Designing a minibinder for an HPt domain-containing protein from Bacteroidota

Target sequence: MGYRYLNADWVAMMSQDDRELLQDLYNLFSEQCGRLTEFLAQIPKTPPIDSQAANALADLLHKTRGSASSLGIQHIPDAMRALEAEVRSGAAWDSVVSTLHALHSQLNEALGEFRNYIEAQAGR

Starting binder sequence: NKKKKKKKRKKIKRILKRLKKKAKKSDEKGRKIYLFLLETFYENYAKEDEELKEVFEELLKES

Backbone model:
Amino acid sequence: MGYRYLNADWVAMMSQDDRELLQDLYNLFSEQCGRLTEFLAQIPKTPPIDSQAANALADLLHKTRGSASSLGIQHIPDAMRALEAEVRSGAAWDSVVSTLHALHSQLNEALGEFRNYIEAQAGR
Amino acid sequence: NKKKKKKKRKKIKRILKRLKKKAKKSDEKGRKIYLFLLETFYENYAKEDEELKEVFEELLKES
């Protein structure tokens, strides 16, 4: 049973079979990812984007990257760090939006893996 | 709104206390994992919330 994003060994060491902690951490991670989902639903698809929206996105990327990294999610945090840097440097909005949609899809897959890990632990 | 912020603050406080309790029961390697988690929680939640910042600082002093 392999995960694309989740480092199962990290999660096992961190949780120590504490299902309540895992569920609480999953819920917080899901909430953070949901803030990104809401941002995507509200942003204009075409330039120009104002600096307030760019700063809000950079902050969302920063916080989401930290949450994912601490929970053992691999690969996605590095891509989020790179996108955050591009947003802060004023990268073209169409490129940012395209990358953001891809990362959002990967985050949803990672959420599913985390949920599957929790369910597999409960079934044992 | 204030009610939603208060409920989330209470949940985060409970999680922080639980993480600290696990850190106290862990060997040195386990404590490093929990310190990393606590740092992430500080960055995401406590840095902008004075009440959570105080809770976080108190938990660090207890170790």

All structures and outcomes here are computed predictions, and none comes from an experiment.

1. What happens with tryptophan in place of Tyr34 and glutamine in place of Glu43, both in the binder's second helix? The mutant ranks about level with its parent, the starting design, which is kept. Tyr34 hydrogen-bonds to the target's Gln16 and Met14 backbone, whereas tryptophan simply lies against Met13 and Met14. Gln43 loses glutamate's hydrogen bond to target His62. These bonds may be dispensable, or offset by new contacts elsewhere.

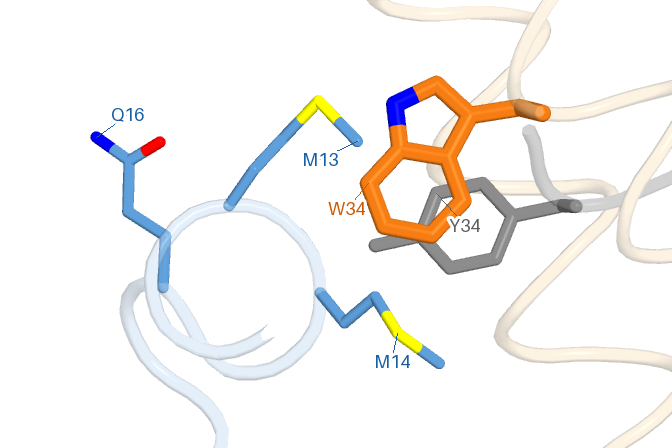
Tryptophan in place of Tyr34 near Met13, Met14 and Gln16, with the old side chain gray, the new one orange and target residues blue. Dashes in these pictures mark polar contacts in a single prediction; only those that persist from model to model count as bonds in the text.

2. How does alanine in place of Thr40, in the second helix, compare? The modelled interaction is essentially unchanged, and the parent stays. Threonine rests against the target's Gly66 and Ser70, while alanine only grazes Ser70. Binder Asn44 now reaches Gly66, and the threonine seems to contribute little.

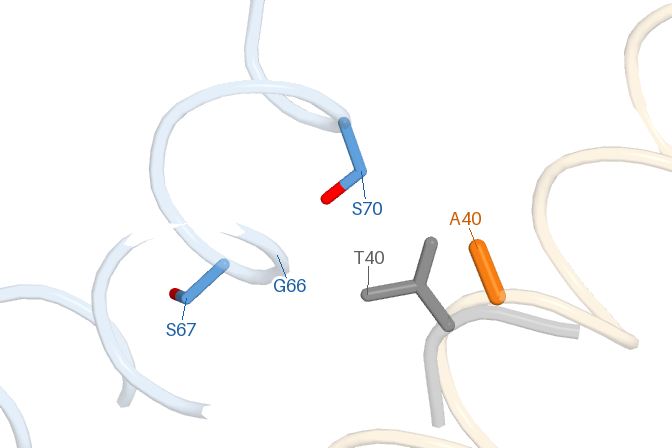
Alanine in place of Thr40, with target Gly66, Ser67 and Ser70.

3. What follows from valine in place of Ile15 and phenylalanine in place of Leu19, in the first helix? Predicted binding is stronger, and this mutant becomes the parent. Ile15 touches target Asp24, but the shorter valine also meets Leu21 and Leu25. Phe19 keeps leucine's contact with Leu21, and binder Lys11 and Ile12 gain target Leu28, although the second helix loses some contacts. The first helix may sit better on these nonpolar leucines, but neither mutation can be credited alone.

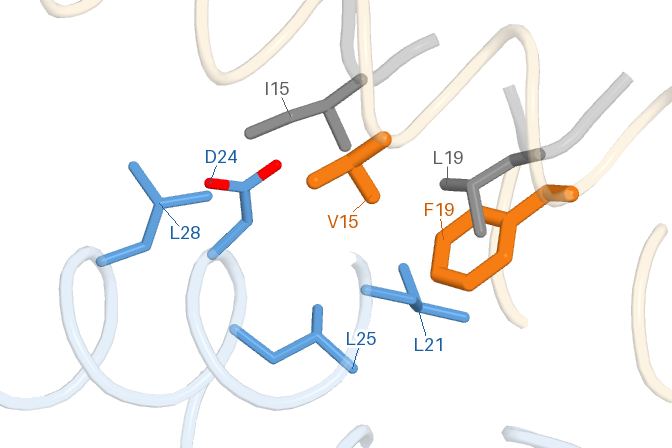
Valine in place of Ile15 and phenylalanine in place of Leu19, with target Leu21, Asp24, Leu25 and Leu28.

4. How does the binder fare with phenylalanine in place of Arg14, in the first helix, and glutamine in place of Glu43? It ranks worse, so both mutations are dropped. Arg14 forms a salt bridge with target Asp24, which the uncharged ring cannot make; it leans on Glu20 instead. Glu43 has only a faint contact with target His62 to lose, making the broken salt bridge the likelier cause.

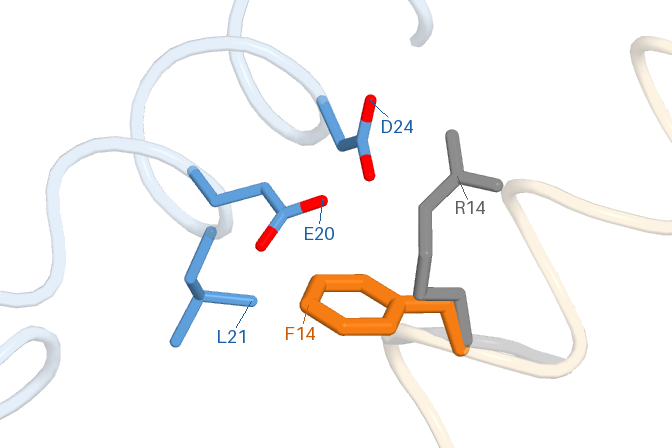
Phenylalanine in place of Arg14, with target Glu20, Leu21 and Asp24.

5. What is the effect of isoleucine in place of Val15 together with phenylalanine in place of Tyr34? The modelled interaction gets weaker, and the parent is retained. Isoleucine keeps valine's contacts with target Leu21, Asp24 and Leu25 and adds Leu28, so touching more is not necessarily an advantage. Phe34 lies against target Met14 and Gln16 but lacks the hydroxyl that hydrogen-bonds to them. Either mutation could be responsible.

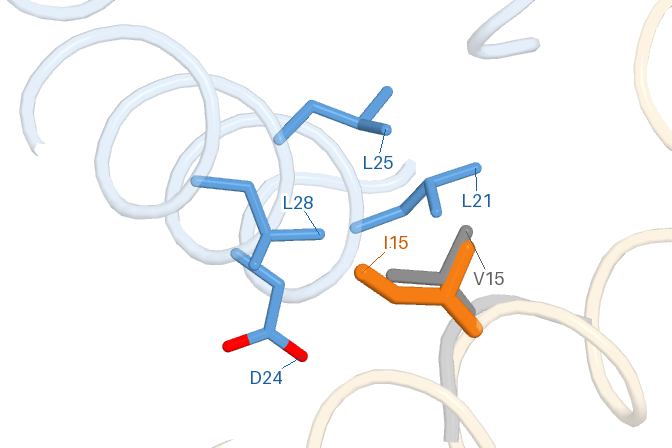
Isoleucine in place of Val15, with target Leu21, Asp24, Leu25 and Leu28.

6. What does phenylalanine in place of Ile33, in the second helix, do? This mutant is superior by the score and takes over as parent. Isoleucine contacts the target's Trp10 and Met13; the ring covers both and extends to Met14, which binder Phe19 now reaches too. A broad aromatic face probably suits this patch of tryptophan and methionines, burying more of its nonpolar surface.

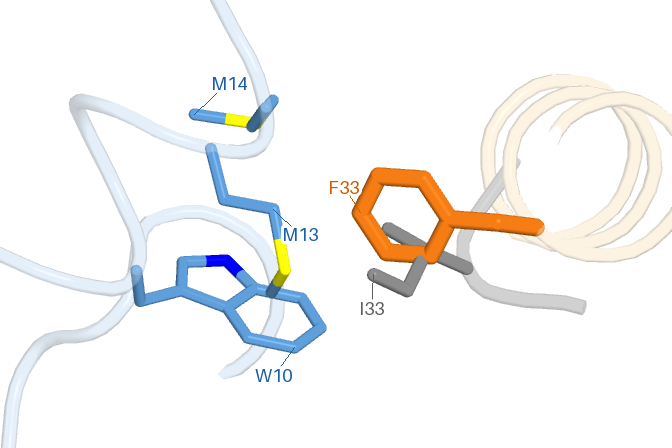
Phenylalanine in place of Ile33, with target Trp10, Met13 and Met14.

7. What comes of methionine in place of Arg14 and glycine in place of Arg18, a helical turn apart? Predicted binding is much weaker, and neither is kept. In the parent, Arg14 pairs with target Asp24, and Arg18 with Asp18 and Glu20. Methionine merely brushes Asp24, and glycine makes no lasting contact. Losing both positive charges opposite this acidic patch is the probable reason, and glycine may also loosen the helix.

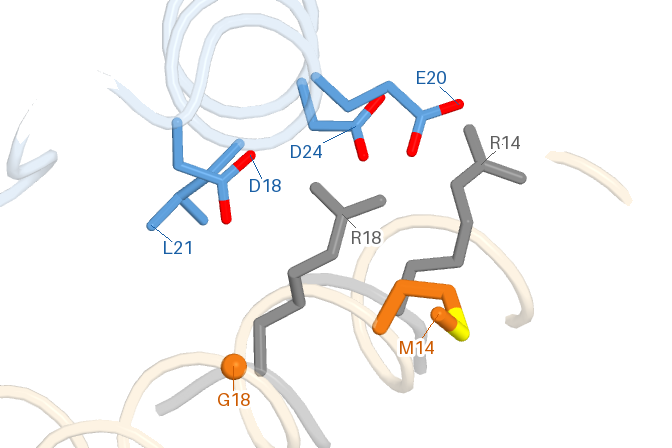
Methionine in place of Arg14 and glycine in place of Arg18, with target Asp18, Glu20, Leu21 and Asp24.

8. Where do phenylalanine in place of Tyr34 and isoleucine in place of Leu37, in the second helix, leave the design? It ranks about the same, and the parent stands. Phe34 gives up a hydrogen bond, now to the target's Met13 backbone, but contacts Met14 and Gln16. Ile37 keeps leucine's contact with Met14 and adds Trp10. The hydroxyl again looks dispensable, which casts suspicion on Ile15 in mutant 5, although Ile37 could be compensating here.

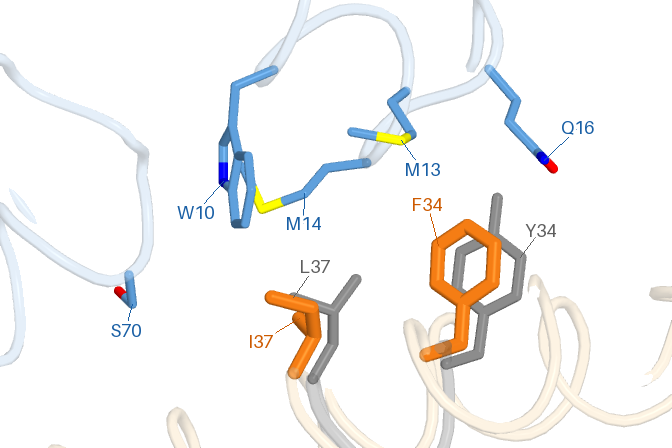
Phenylalanine in place of Tyr34 and isoleucine in place of Leu37, with target Trp10, Met13, Met14, Gln16 and Ser70.

9. How do leucine in place of Phe19 and methionine in place of Lys22, in the first helix, affect the design? The modelled interaction gets far weaker, so both are discarded. Phe19 spans target Met14 and Leu21, whereas leucine holds no steady contact. Lys22 forms a salt bridge with target Asp18, while neutral methionine only skims it and its neighbours. A nonpolar anchor and a charge pair vanish together, and their shares of the loss cannot be separated.

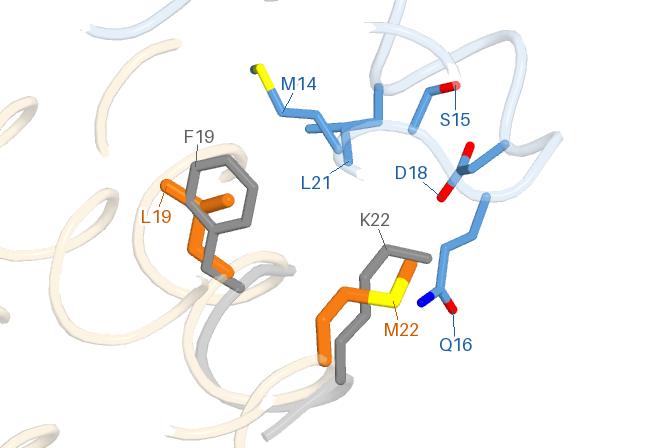
Leucine in place of Phe19 and methionine in place of Lys22, with target Met14, Ser15, Gln16, Asp18 and Leu21.

10. What about isoleucine in place of Lys20, also in the first helix? The mutant is inferior by the score and is set aside. Neither side chain has a stable contact with the target, and the binder even gains some contacts elsewhere. The contacts do not explain this result.

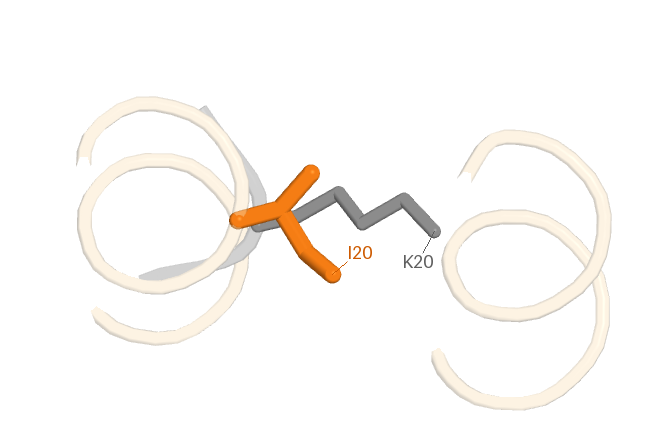
Isoleucine in place of Lys20, with no target residue near enough to be drawn.

11. How does histidine in place of Arg18 perform? It ranks worse, leaving the parent unchanged. Arginine's salt bridges to target Asp18 and Glu20 give way to a contact with Leu21, and binder Lys22 also loses its salt bridge to Asp18. Histidine, shorter and mostly uncharged at neutral pH, appears to be a poor partner for these acids.

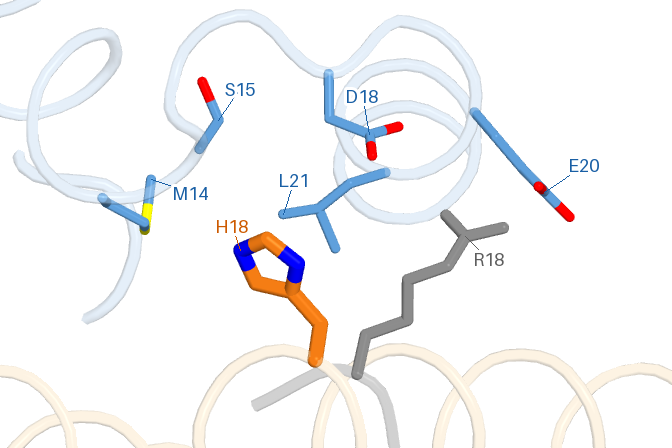
Histidine in place of Arg18, with target Met14, Ser15, Asp18, Glu20 and Leu21.

12. What results from methionine in place of Arg14, tyrosine in place of Val15 and threonine in place of Arg18? Predicted binding is far weaker, and none is carried forward. The model cannot place this binder reliably, so no new contacts can be described. The mutations remove the arginines that pair with target Asp18, Glu20 and Asp24 and put a large ring where valine meets Leu21 and Leu25. Lost charge and crowding could both contribute.

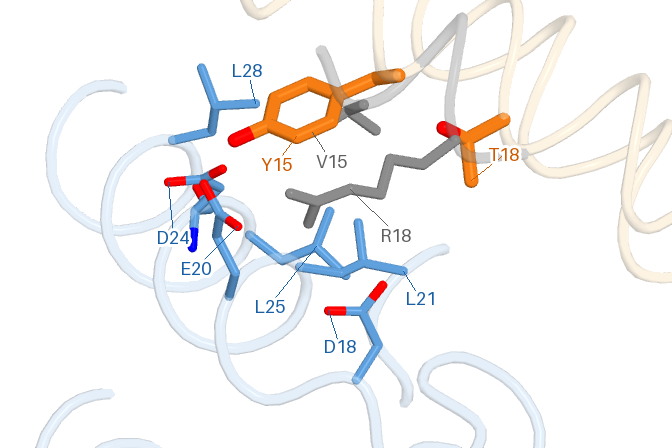
Tyrosine in place of Val15 and threonine in place of Arg18, with target Asp18, Glu20, Leu21, Asp24, Leu25 and Leu28.

13. What happens with alanine in place of Lys11, in the first helix? The modelled interaction gets stronger, making this the new parent. Lysine lies along the target's Asp24, Asn27 and Leu28 and forms a salt bridge with Glu31. Alanine touches only Leu28, but binder Lys8 picks up the bridge to Glu31. With that charge still paired, a small, helix-favoring residue may suit the spot beside Leu28 better than a long, charged one.

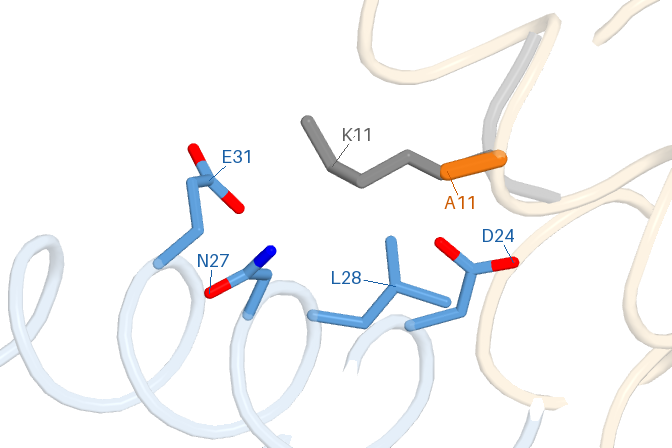
Alanine in place of Lys11, with target Asp24, Asn27, Leu28 and Glu31.

14. How does phenylalanine in place of Val15 compare? It ranks far worse and is not kept. Valine nestles against target Leu21, Asp24 and Leu25, whereas the mutant has no dependable modelled position on the target. The ring is probably too bulky, which would also fit the results with tyrosine and isoleucine here.

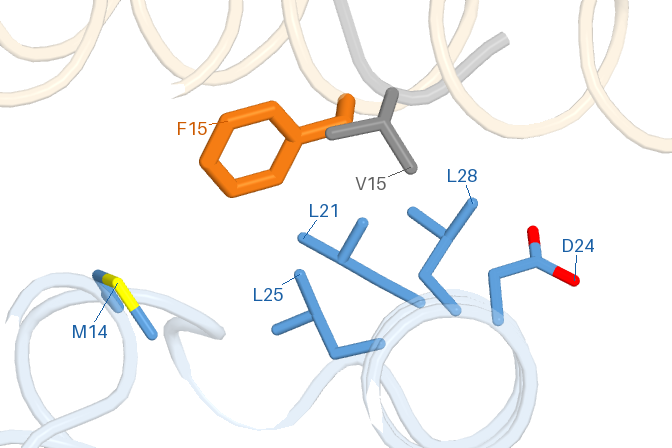
Phenylalanine in place of Val15, with target Met14, Leu21, Asp24, Leu25 and Leu28.

15. What is the effect of leucine in place of Arg14? Predicted binding is weaker, so arginine stays. The salt bridge to target Asp24 is reduced to a glancing contact. This lone mutation supports what the phenylalanine and methionine mutants suggest: a nonpolar side chain does not make up for the positive charge here.

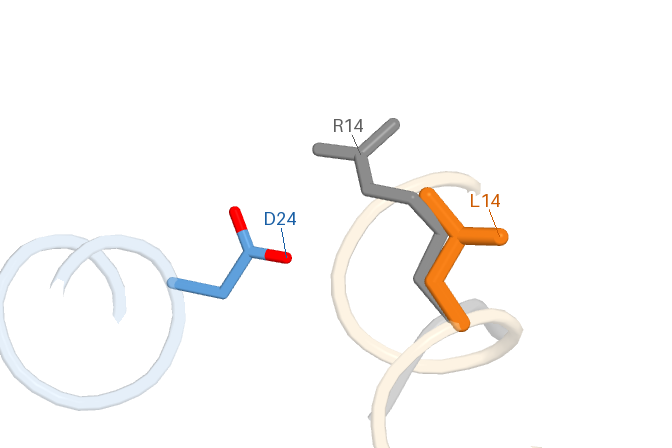
Leucine in place of Arg14, with target Asp24.

16. What follows from methionine in place of Tyr34, serine in place of Thr40 and serine in place of Phe41, all in the second helix? The mutant is superior by the score, and all three are kept. Met34 lies against target Met14 and Gln16 without tyrosine's hydrogen bonds. Ser40, like threonine, only grazes target Ser70. Ser41 gives up phenylalanine's contact with target Leu25, which binder Phe19 now reaches, while binder Phe36 gains Trp10. Less bulk may let the helices settle differently, but no mutation is isolated.

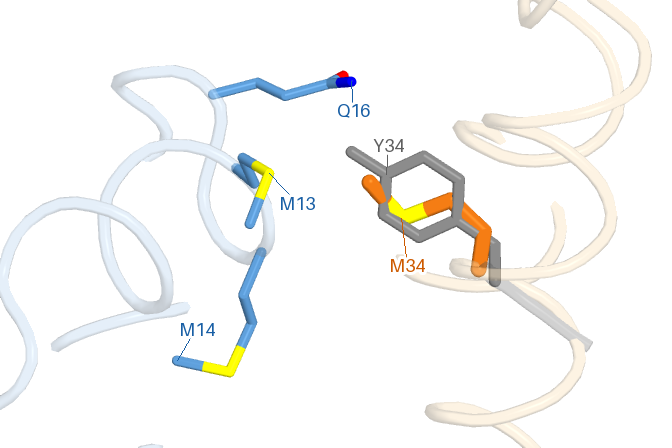
Methionine in place of Tyr34, with target Met13, Met14 and Gln16.

Mutant 16 is the best design overall, ranking far better than the start, with a confidently predicted interface. It carries Ala11, Val15, Phe19, Phe33, Met34, Ser40 and Ser41.

Final binder sequence: NKKKKKKKRKAIKRVLKRFKKKAKKSDEKGRKFMLFLLESSYENYAKEDEELKEVFEELLKES

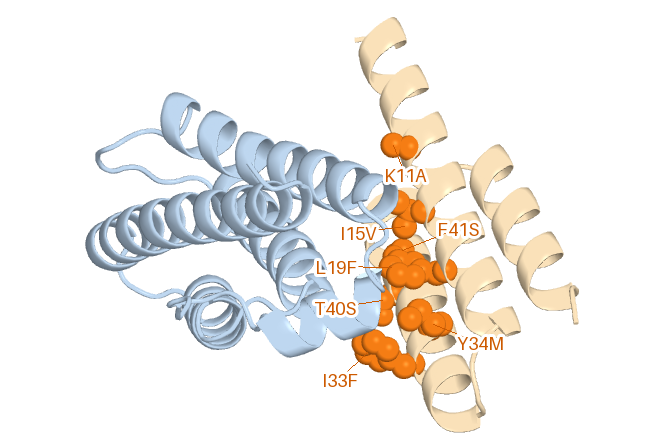
The final complex, with the target pale blue, the binder pale orange and side chains that differ from the start as orange spheres.

The predictions favor a binder that covers the target's nonpolar surface and matches the acids beside it. On the first helix, that means a small nonpolar valine at 15 against target Leu21 and Leu25, phenylalanine at 19 reaching those leucines and Met14, and alanine at 11. Positive side chains face the acids: binder Arg14 pairs with Asp24, Arg18 with Asp18 and Glu20, Lys22 with Asp18, and Lys8 with Glu31. The evidence for charge is clearest at 14 and 18, each tested alone.

On the second helix, the predictions favor an aromatic ring at 33 over target Trp10, Met13 and Met14, supported by binder Met34, Phe36 and Leu37. Position 34 appears to accept various large side chains without needing a hydrogen bond, and small residues are tolerated at 40 and 41. Binder Asn44 and Tyr45 hydrogen-bond to the target's Gly66, Ser67 and Ser70 region in the final model, though neither is tested by mutation.

The changes to avoid, by these predictions, are uncharged replacements for Arg14 or Arg18, bulky rings at 15, and giving up Phe19 and Lys22 together. Isoleucine at 20 is also disfavored, for reasons the interface does not reveal.